Substitutions in a minibinder against an Enterococcus DUF1642 protein

The target was a DUF1642 domain-containing protein from Enterococcus, possibly a single domain of it.

Target sequence: MNKKELISILEGLEGDSFIEKYNEGYDQAVRECLIAAKQLDEPKKVVVPPIIDKFIRENEDPIYEICAWSDHYSSDGRTCEDSKLSAVINWYGKNSNEFYRAVINGYEVKEETLYYVELPEIGYLNNEDGGIKHTEQEIKAIDERYLAFAVKVDGE

Starting binder sequence: SEEVMRKVLEQVVKWLKRRLKRYQRAKPETLARTKDPKEKEKARRRYERAIRKLKEAIARIEAALAQ

Here is the predicted structure of the unmutated complex.
């Protein structure tokens, strides 16, 4: 089967998505998978943030799951107050092609810049699982004003 | 490449099979909540057409995967 034949099959299924918005997101995911296939002449791996790496590793079918979550909670990523899932949904909404390429072809994890946050009279900001090193996004999720106390962790 | 196209086809079949299962589950639920006999029959035909098209698409892609 060539790419033209696959596109024809999928185009023949369009317009039959009448079971909620969920199916519209699923149809979009299938079309984006076709776009990713079109780009597969290049062996370069995409680079994804660590939160995307974690989502892909933790889910047996990451493309299905992200399409389901994206349809359920809308593109703005307001979810059941799960800030990690919201961040995944937001990244997917901006980078859907890269997401599909990562799942199908593999990927490399982006090294994130890490910061210490030294709060006056309290000491270093410490989360239970991440310790005293945080990404900019993690700091903003706690309190954006803490960015004023952020100091880059030296990279080697 | 053929290896990458094969992976895409496998992923598409997986998604179409999930969509098929959702349509097969939704058909009796929709028919049960649709009271007007004309609307019920219209919905039945719409589901049956969509399910048939999904089965045909899945079969064509699976045949291609079998080579």

All structures and binding effects described here were computed, and none was observed experimentally.

The first variant, L9K+Q11M, scored above the starting design and became the reference, the design to beat. The start had no reliable placement on the target. Now, on the binder's first helix, K9 lay against target M1 and hydrogen-bonded to its backbone, while M11 met target I63. Trading an amide for a flexible hydrophobic side chain plausibly suited that isoleucine, though either substitution could have mattered.

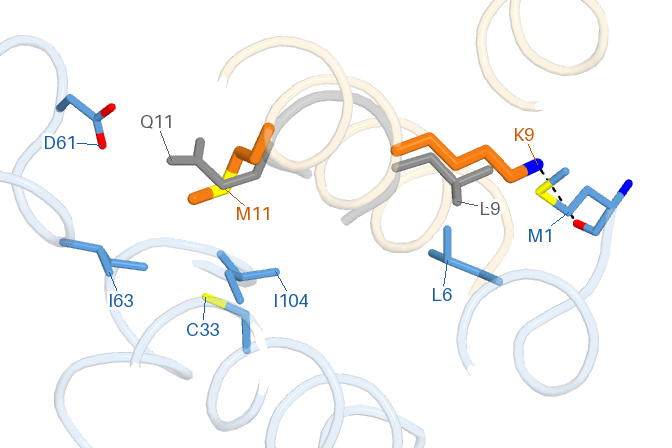
L9K+Q11M near target M1, L6, I63 and I104, with old side chains gray, new ones orange and target residues blue. Here and below, any dashes link polar atoms that lie close in one sampled model; the text counts only contacts that most of the models share.

L16P+Y23W+Y47N scored far below the reference and could not be placed reliably. Binder L16 had touched target L13, while Y23 and, from the second helix, Y47 had covered target F18 and I19. Proline probably disrupted the first helix, and asparagine offered little to that hydrophobic pair.

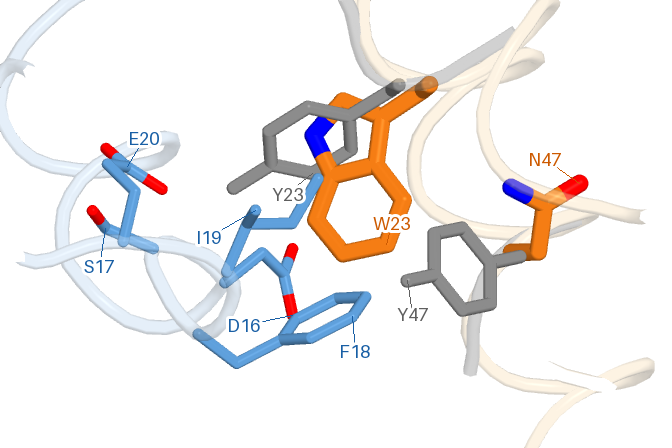
Y23W+Y47N overlaid on the reference pose, beside target D16, F18 and I19.

K14Y+Y23L scored below the reference, again with an uncertain binding mode. Binder K14 had only grazed target E60 and D61. Leucine could not reproduce the hydrogen bond from Y23 to the backbone of target D16, but the contacts did not establish which substitution was responsible.

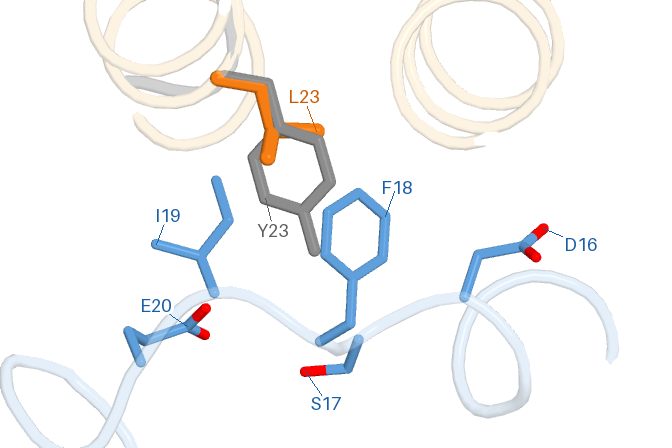
Y23L overlaid on the reference pose, near target D16, F18 and I19.

With K14E+A57L, the design scored far below the reference and had no dependable placement. Glutamate put a negative charge near target E60 and D61, inviting repulsion. On the second helix, A57 had just reached target I9 and L13, and leucine may have been too bulky there.

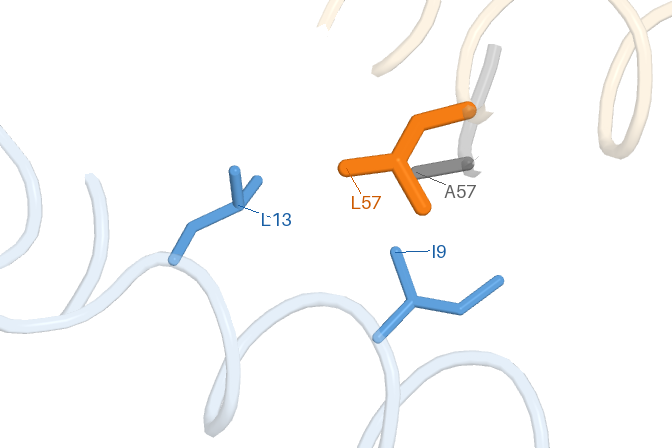
A57L next to target I9 and L13.

R46K+A64L, both on the second helix, scored below the reference. Lysine kept the arginine's contact with target F18, but L64 met target E5 where alanine had met M1. Although binder V4 gained target I104, K9 lost its hydrogen bond, I61 lost target M1 and V12 lost target L10. The larger residue may have pushed the binder off the target's N-terminus.

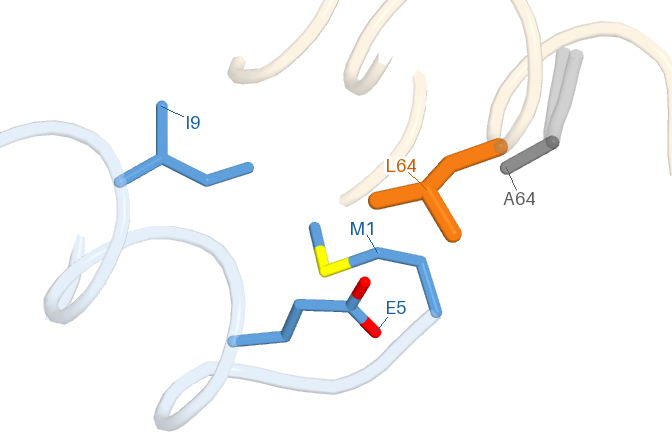
A64L with target M1, E5 and I9.

K14F+W15F scored above the reference and replaced it. Where lysine had made only glancing contact, F14 rested against target I63, Y64 and C67. W15 had touched target Y26 and V30, whereas F15 kept V30 and reached C33, I63, C67 and Y100. The neighboring rings apparently covered a shared hydrophobic surface, though their contributions were not separated. Binder R18 also switched its salt bridge from target D61 to D71, while K7 gained target I104 and M11 gained Y100.

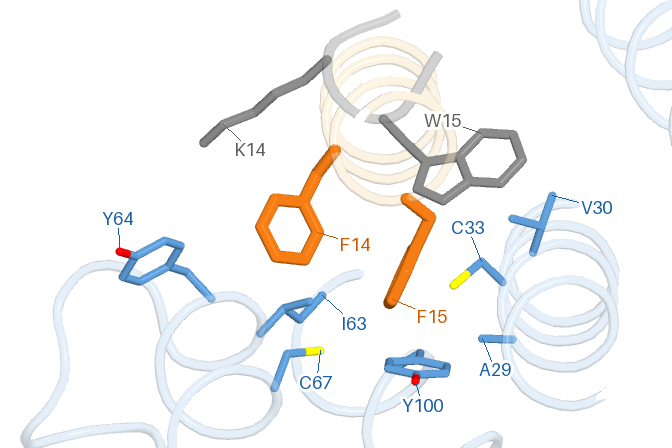
K14F+W15F among target V30, C33, I63, Y64, C67 and Y100.

F14R+L16I+Y23P scored far below this new reference, with no trustworthy model of the complex. Arginine brought charge to the hydrophobic patch under F14, isoleucine reshaped the contact with target L13, and proline replaced a ring lying on target F18 and I19. Proline lacks the amide hydrogen needed within a helix, so the fold may also have suffered.

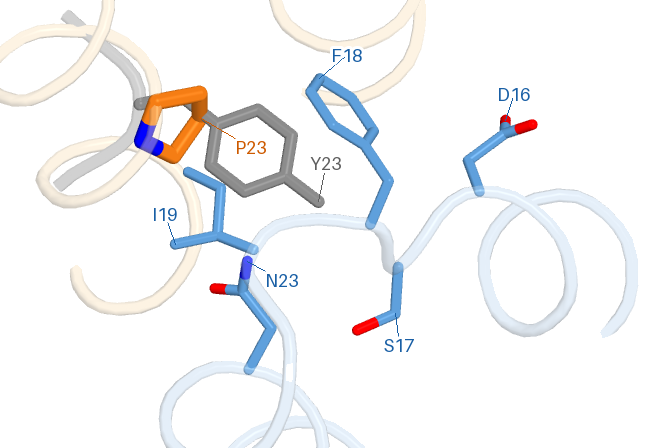
Y23P overlaid on the reference pose, close to target F18, I19 and N23.

The variant F15I+Y23V also scored far below the reference and found no reliable orientation. Binder F15 had spanned the target from V30 and C33 to Y100, and Y23 had covered target F18 and I19. Shorter, β-branched side chains probably filled those sites poorly, and they are also less suited to helices.

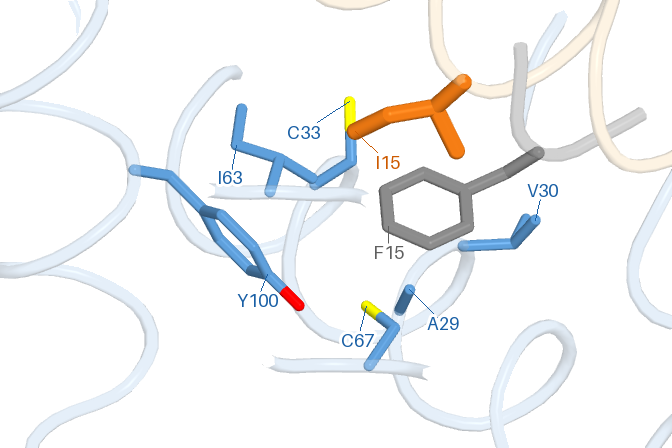
F15I facing target V30, C33, I63, C67 and Y100.

V4S+Y47F scored about level with the reference and was not kept. Near the binder's N-terminus, valine's contact with target L40 gave way to a serine hydrogen bond to the backbone of target I104, and V12 gained target C33. F47 touched target F18 and I19 just as tyrosine had, suggesting that the hydroxyl was dispensable.

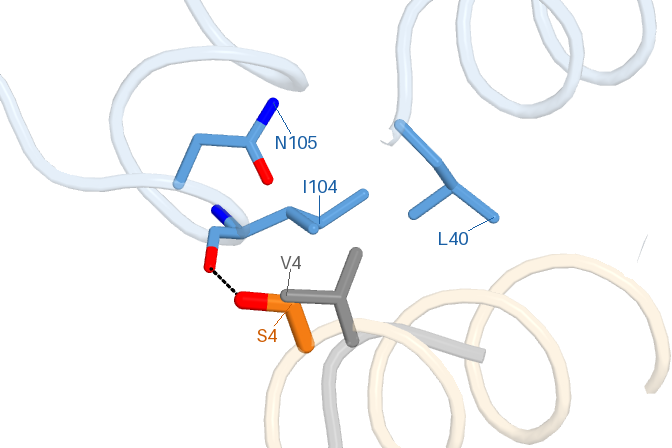
V4S beside target L40, I104 and N105.

R46Q+Y47F likewise scored about the same as the reference, which stayed in place. Glutamine still touched target F18, so the charge at position 46 seemed unnecessary. F47 retained only target I19, and binder Y23 lost target F18 while A26 picked up target Y22.

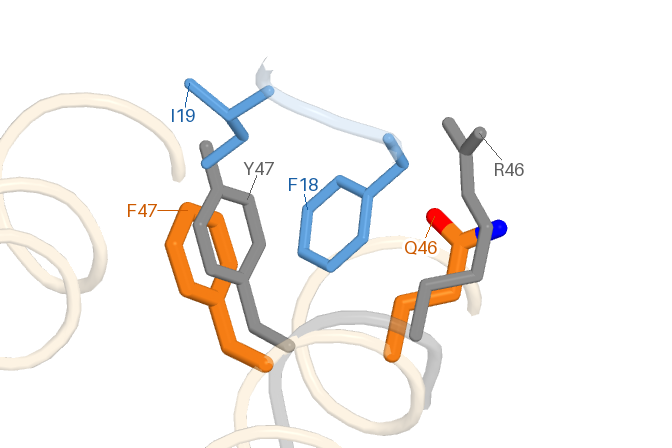
R46Q+Y47F alongside target F18 and I19.

K9R+R22Y scored far below the reference and left the binding mode unresolved. Binder K9 had hydrogen-bonded to target M1, and R22 had lain against target Y22. Arginine can also donate hydrogen bonds and tyrosine can stack on a ring, so these contacts offered no clear explanation.

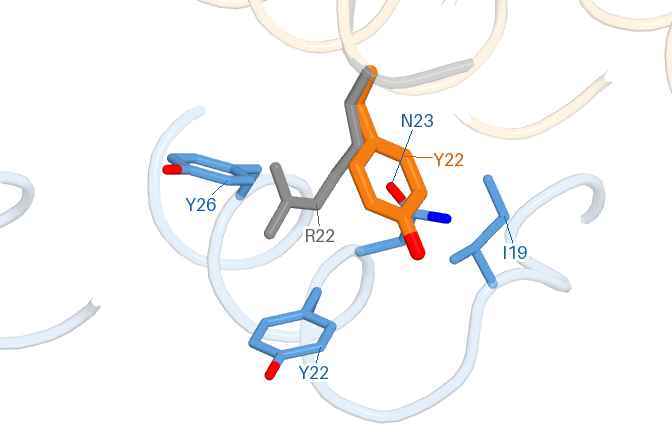
R22Y overlaid on the reference pose, near target I19, Y22, N23 and Y26.

V4S+Y23L scored above the reference and was carried forward. S4 exchanged valine's contact with target L40 for hydrogen bonds to target N105 and the I104 backbone. L23 kept target I19 and traded F18 for Y26, while binder V12, A26 and K53 gained target C33, Y22 and L13, respectively. Since V4S had made no difference alongside Y47F, leucine's fit may have helped. Yet Y23L had scored lower with K14Y in an earlier background, so any benefit probably depended on context.

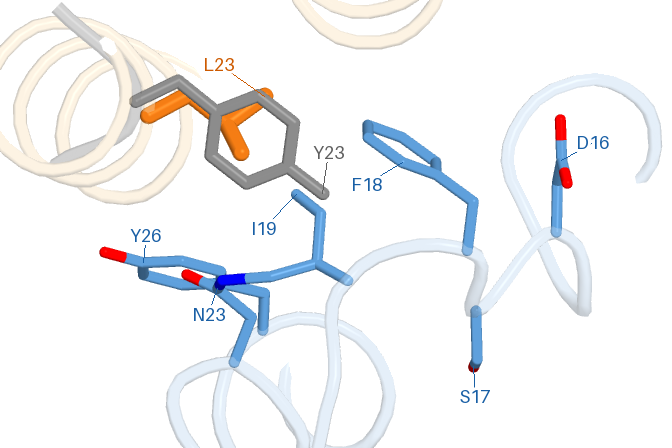
Y23L with target F18, I19, N23 and Y26.

R19K+I61K scored far below the reference, and its placement became unreliable. Binder R19 had hydrogen-bonded to the backbone of target L13 and lain across Y26 and V30, a combination that lysine might not reproduce. On the second helix, I61 had nestled against target M1, L6 and I9, where burying a charge would probably be costly.

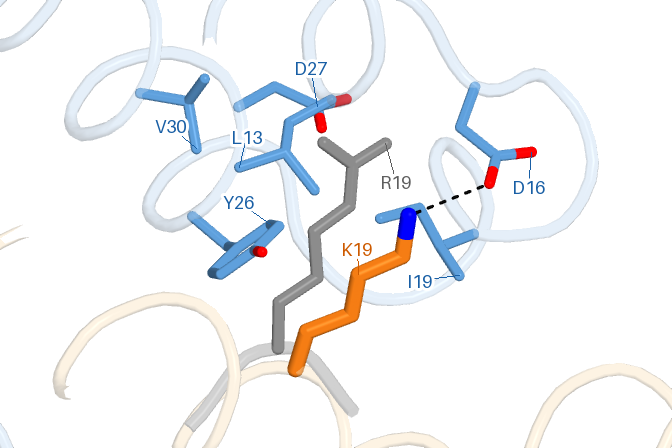
R19K near target L13, Y26 and V30.

M11L+K40R also scored far below the reference. Binder M11 had reached target C33, I63, Y100 and I104, but leucine held only I63 and Y100. Binder L23 lost target I19, K53 moved from target L13 to D16, and A57 gained L13. Neither residue at position 40 touched the target consistently, so the loss of methionine's reach and flexibility was the likelier cause.

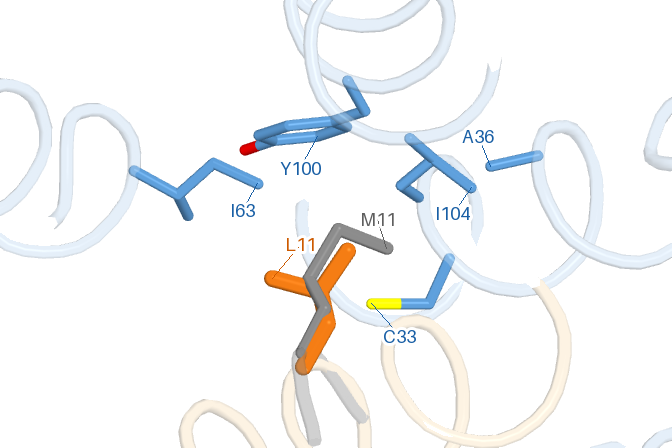
M11L amid target C33, I63, Y100 and I104.

Y47F+K53R+A64S, all on the second helix, scored above the reference and took its place. F47 kept target F18 and exchanged I19 for Y22. R53 preserved lysine's hydrogen bond to the target G12 backbone and traded contact with L13 for a salt bridge to D16. S64 stayed against target M1 and added a hydrogen bond to its backbone. Elsewhere, binder V8 and M11 gained target A36 and R19 hydrogen-bonded to N23, while S4 lost target N105, M11 lost I104 and A50 lost F18. Because both earlier Y47F variants had scored level, the new polar contacts seemed the likelier source of the gain, though no substitution was isolated.

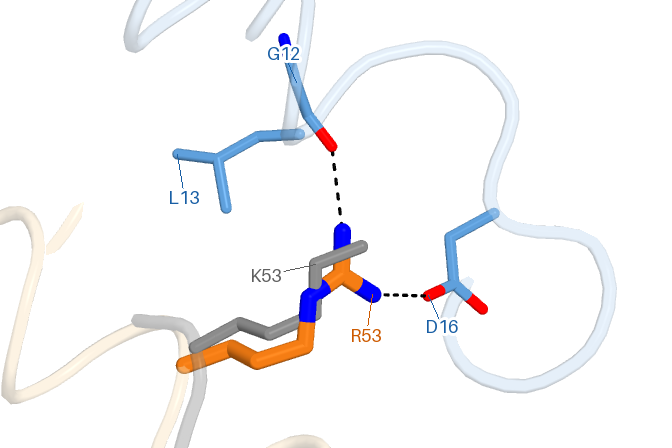
K53R beside target G12, L13 and D16.

V8A+K9E scored below the reference. Binder V8 had touched target A36, A37, L40 and I104, and alanine reached only the last two. E9 still hydrogen-bonded to target M1 despite the charge reversal. Binder M5 gained target M1 and M11 shifted from target A36 to I104, but R19 lost contact with target G25 and a hydrogen bond to N23. An underfilled hydrophobic site at position 8 was a plausible explanation.

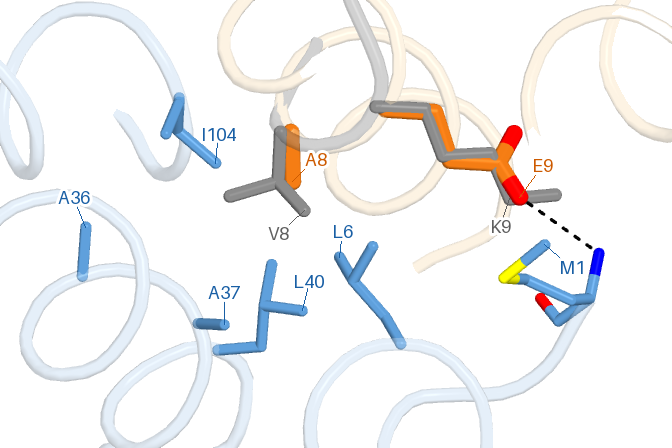
V8A+K9E with target M1, A36, A37, L40 and I104.

S4L+V12S+R18H scored far below the reference and could not be positioned with confidence. Leucine lacked the hydroxyl with which S4 could hydrogen-bond to target I104. Serine put a small polar group where V12 had met target L6, L10 and C33. Histidine, shorter and mostly neutral, was unlikely to maintain the salt bridge from R18 to target D71. Any of these could have contributed.

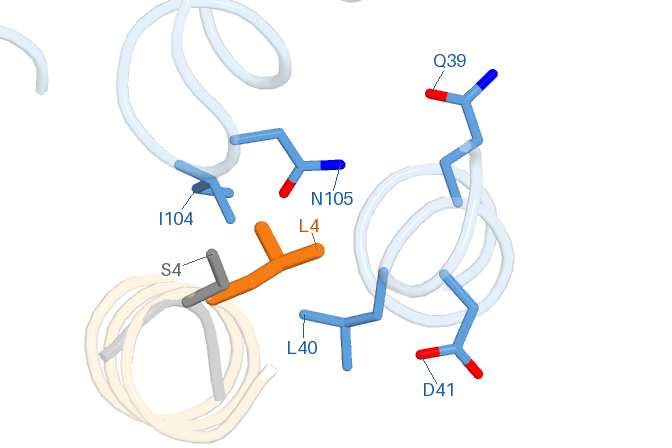
S4L overlaid on the reference pose, near target L40, I104 and N105.

The best design overall therefore carried V4S+L9K+Q11M+K14F+W15F+Y23L+Y47F+K53R+A64S. It scored far above the start and had a confidently predicted interface.

Final binder sequence: SEESMRKVKEMVVFFLKRRLKRLQRAKPETLARTKDPKEKEKARRRFERAIRRLKEAIARIEASLAQ

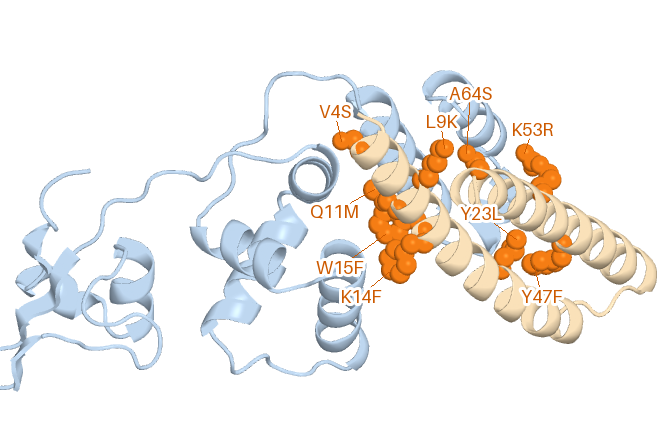
The final complex, with the target pale blue, the binder pale orange and the side chains that differ from the start as orange spheres.

For this target, the predictions favored a hydrophobic face on the binder's first helix. Valines at 8 and 12 met target L6, L10, C33, A36, A37 and L40, while a flexible methionine at 11 and phenylalanines at 14 and 15 together covered target C33, I63, Y64, C67 and Y100. Binder L16, L23, F47 and I61 extended the nonpolar contact to target L13, I19, F18 and I9, respectively.

Around this core, the models favored small hydrogen-bonding residues at binder positions 4 and 64, facing the backbones of target I104 and M1, with lysine at 9 also reaching M1. They favored arginines at 18 and 53 for salt bridges to target D71 and D16, and at 19 for hydrogen bonds around target N23. Although most substitutions were tested in combination, the predictions argued against proline within the first helix, smaller side chains at 8, 11, 12 or 15, charge on the hydrophobic patches at 14 or 61, and added bulk at 57 or 64.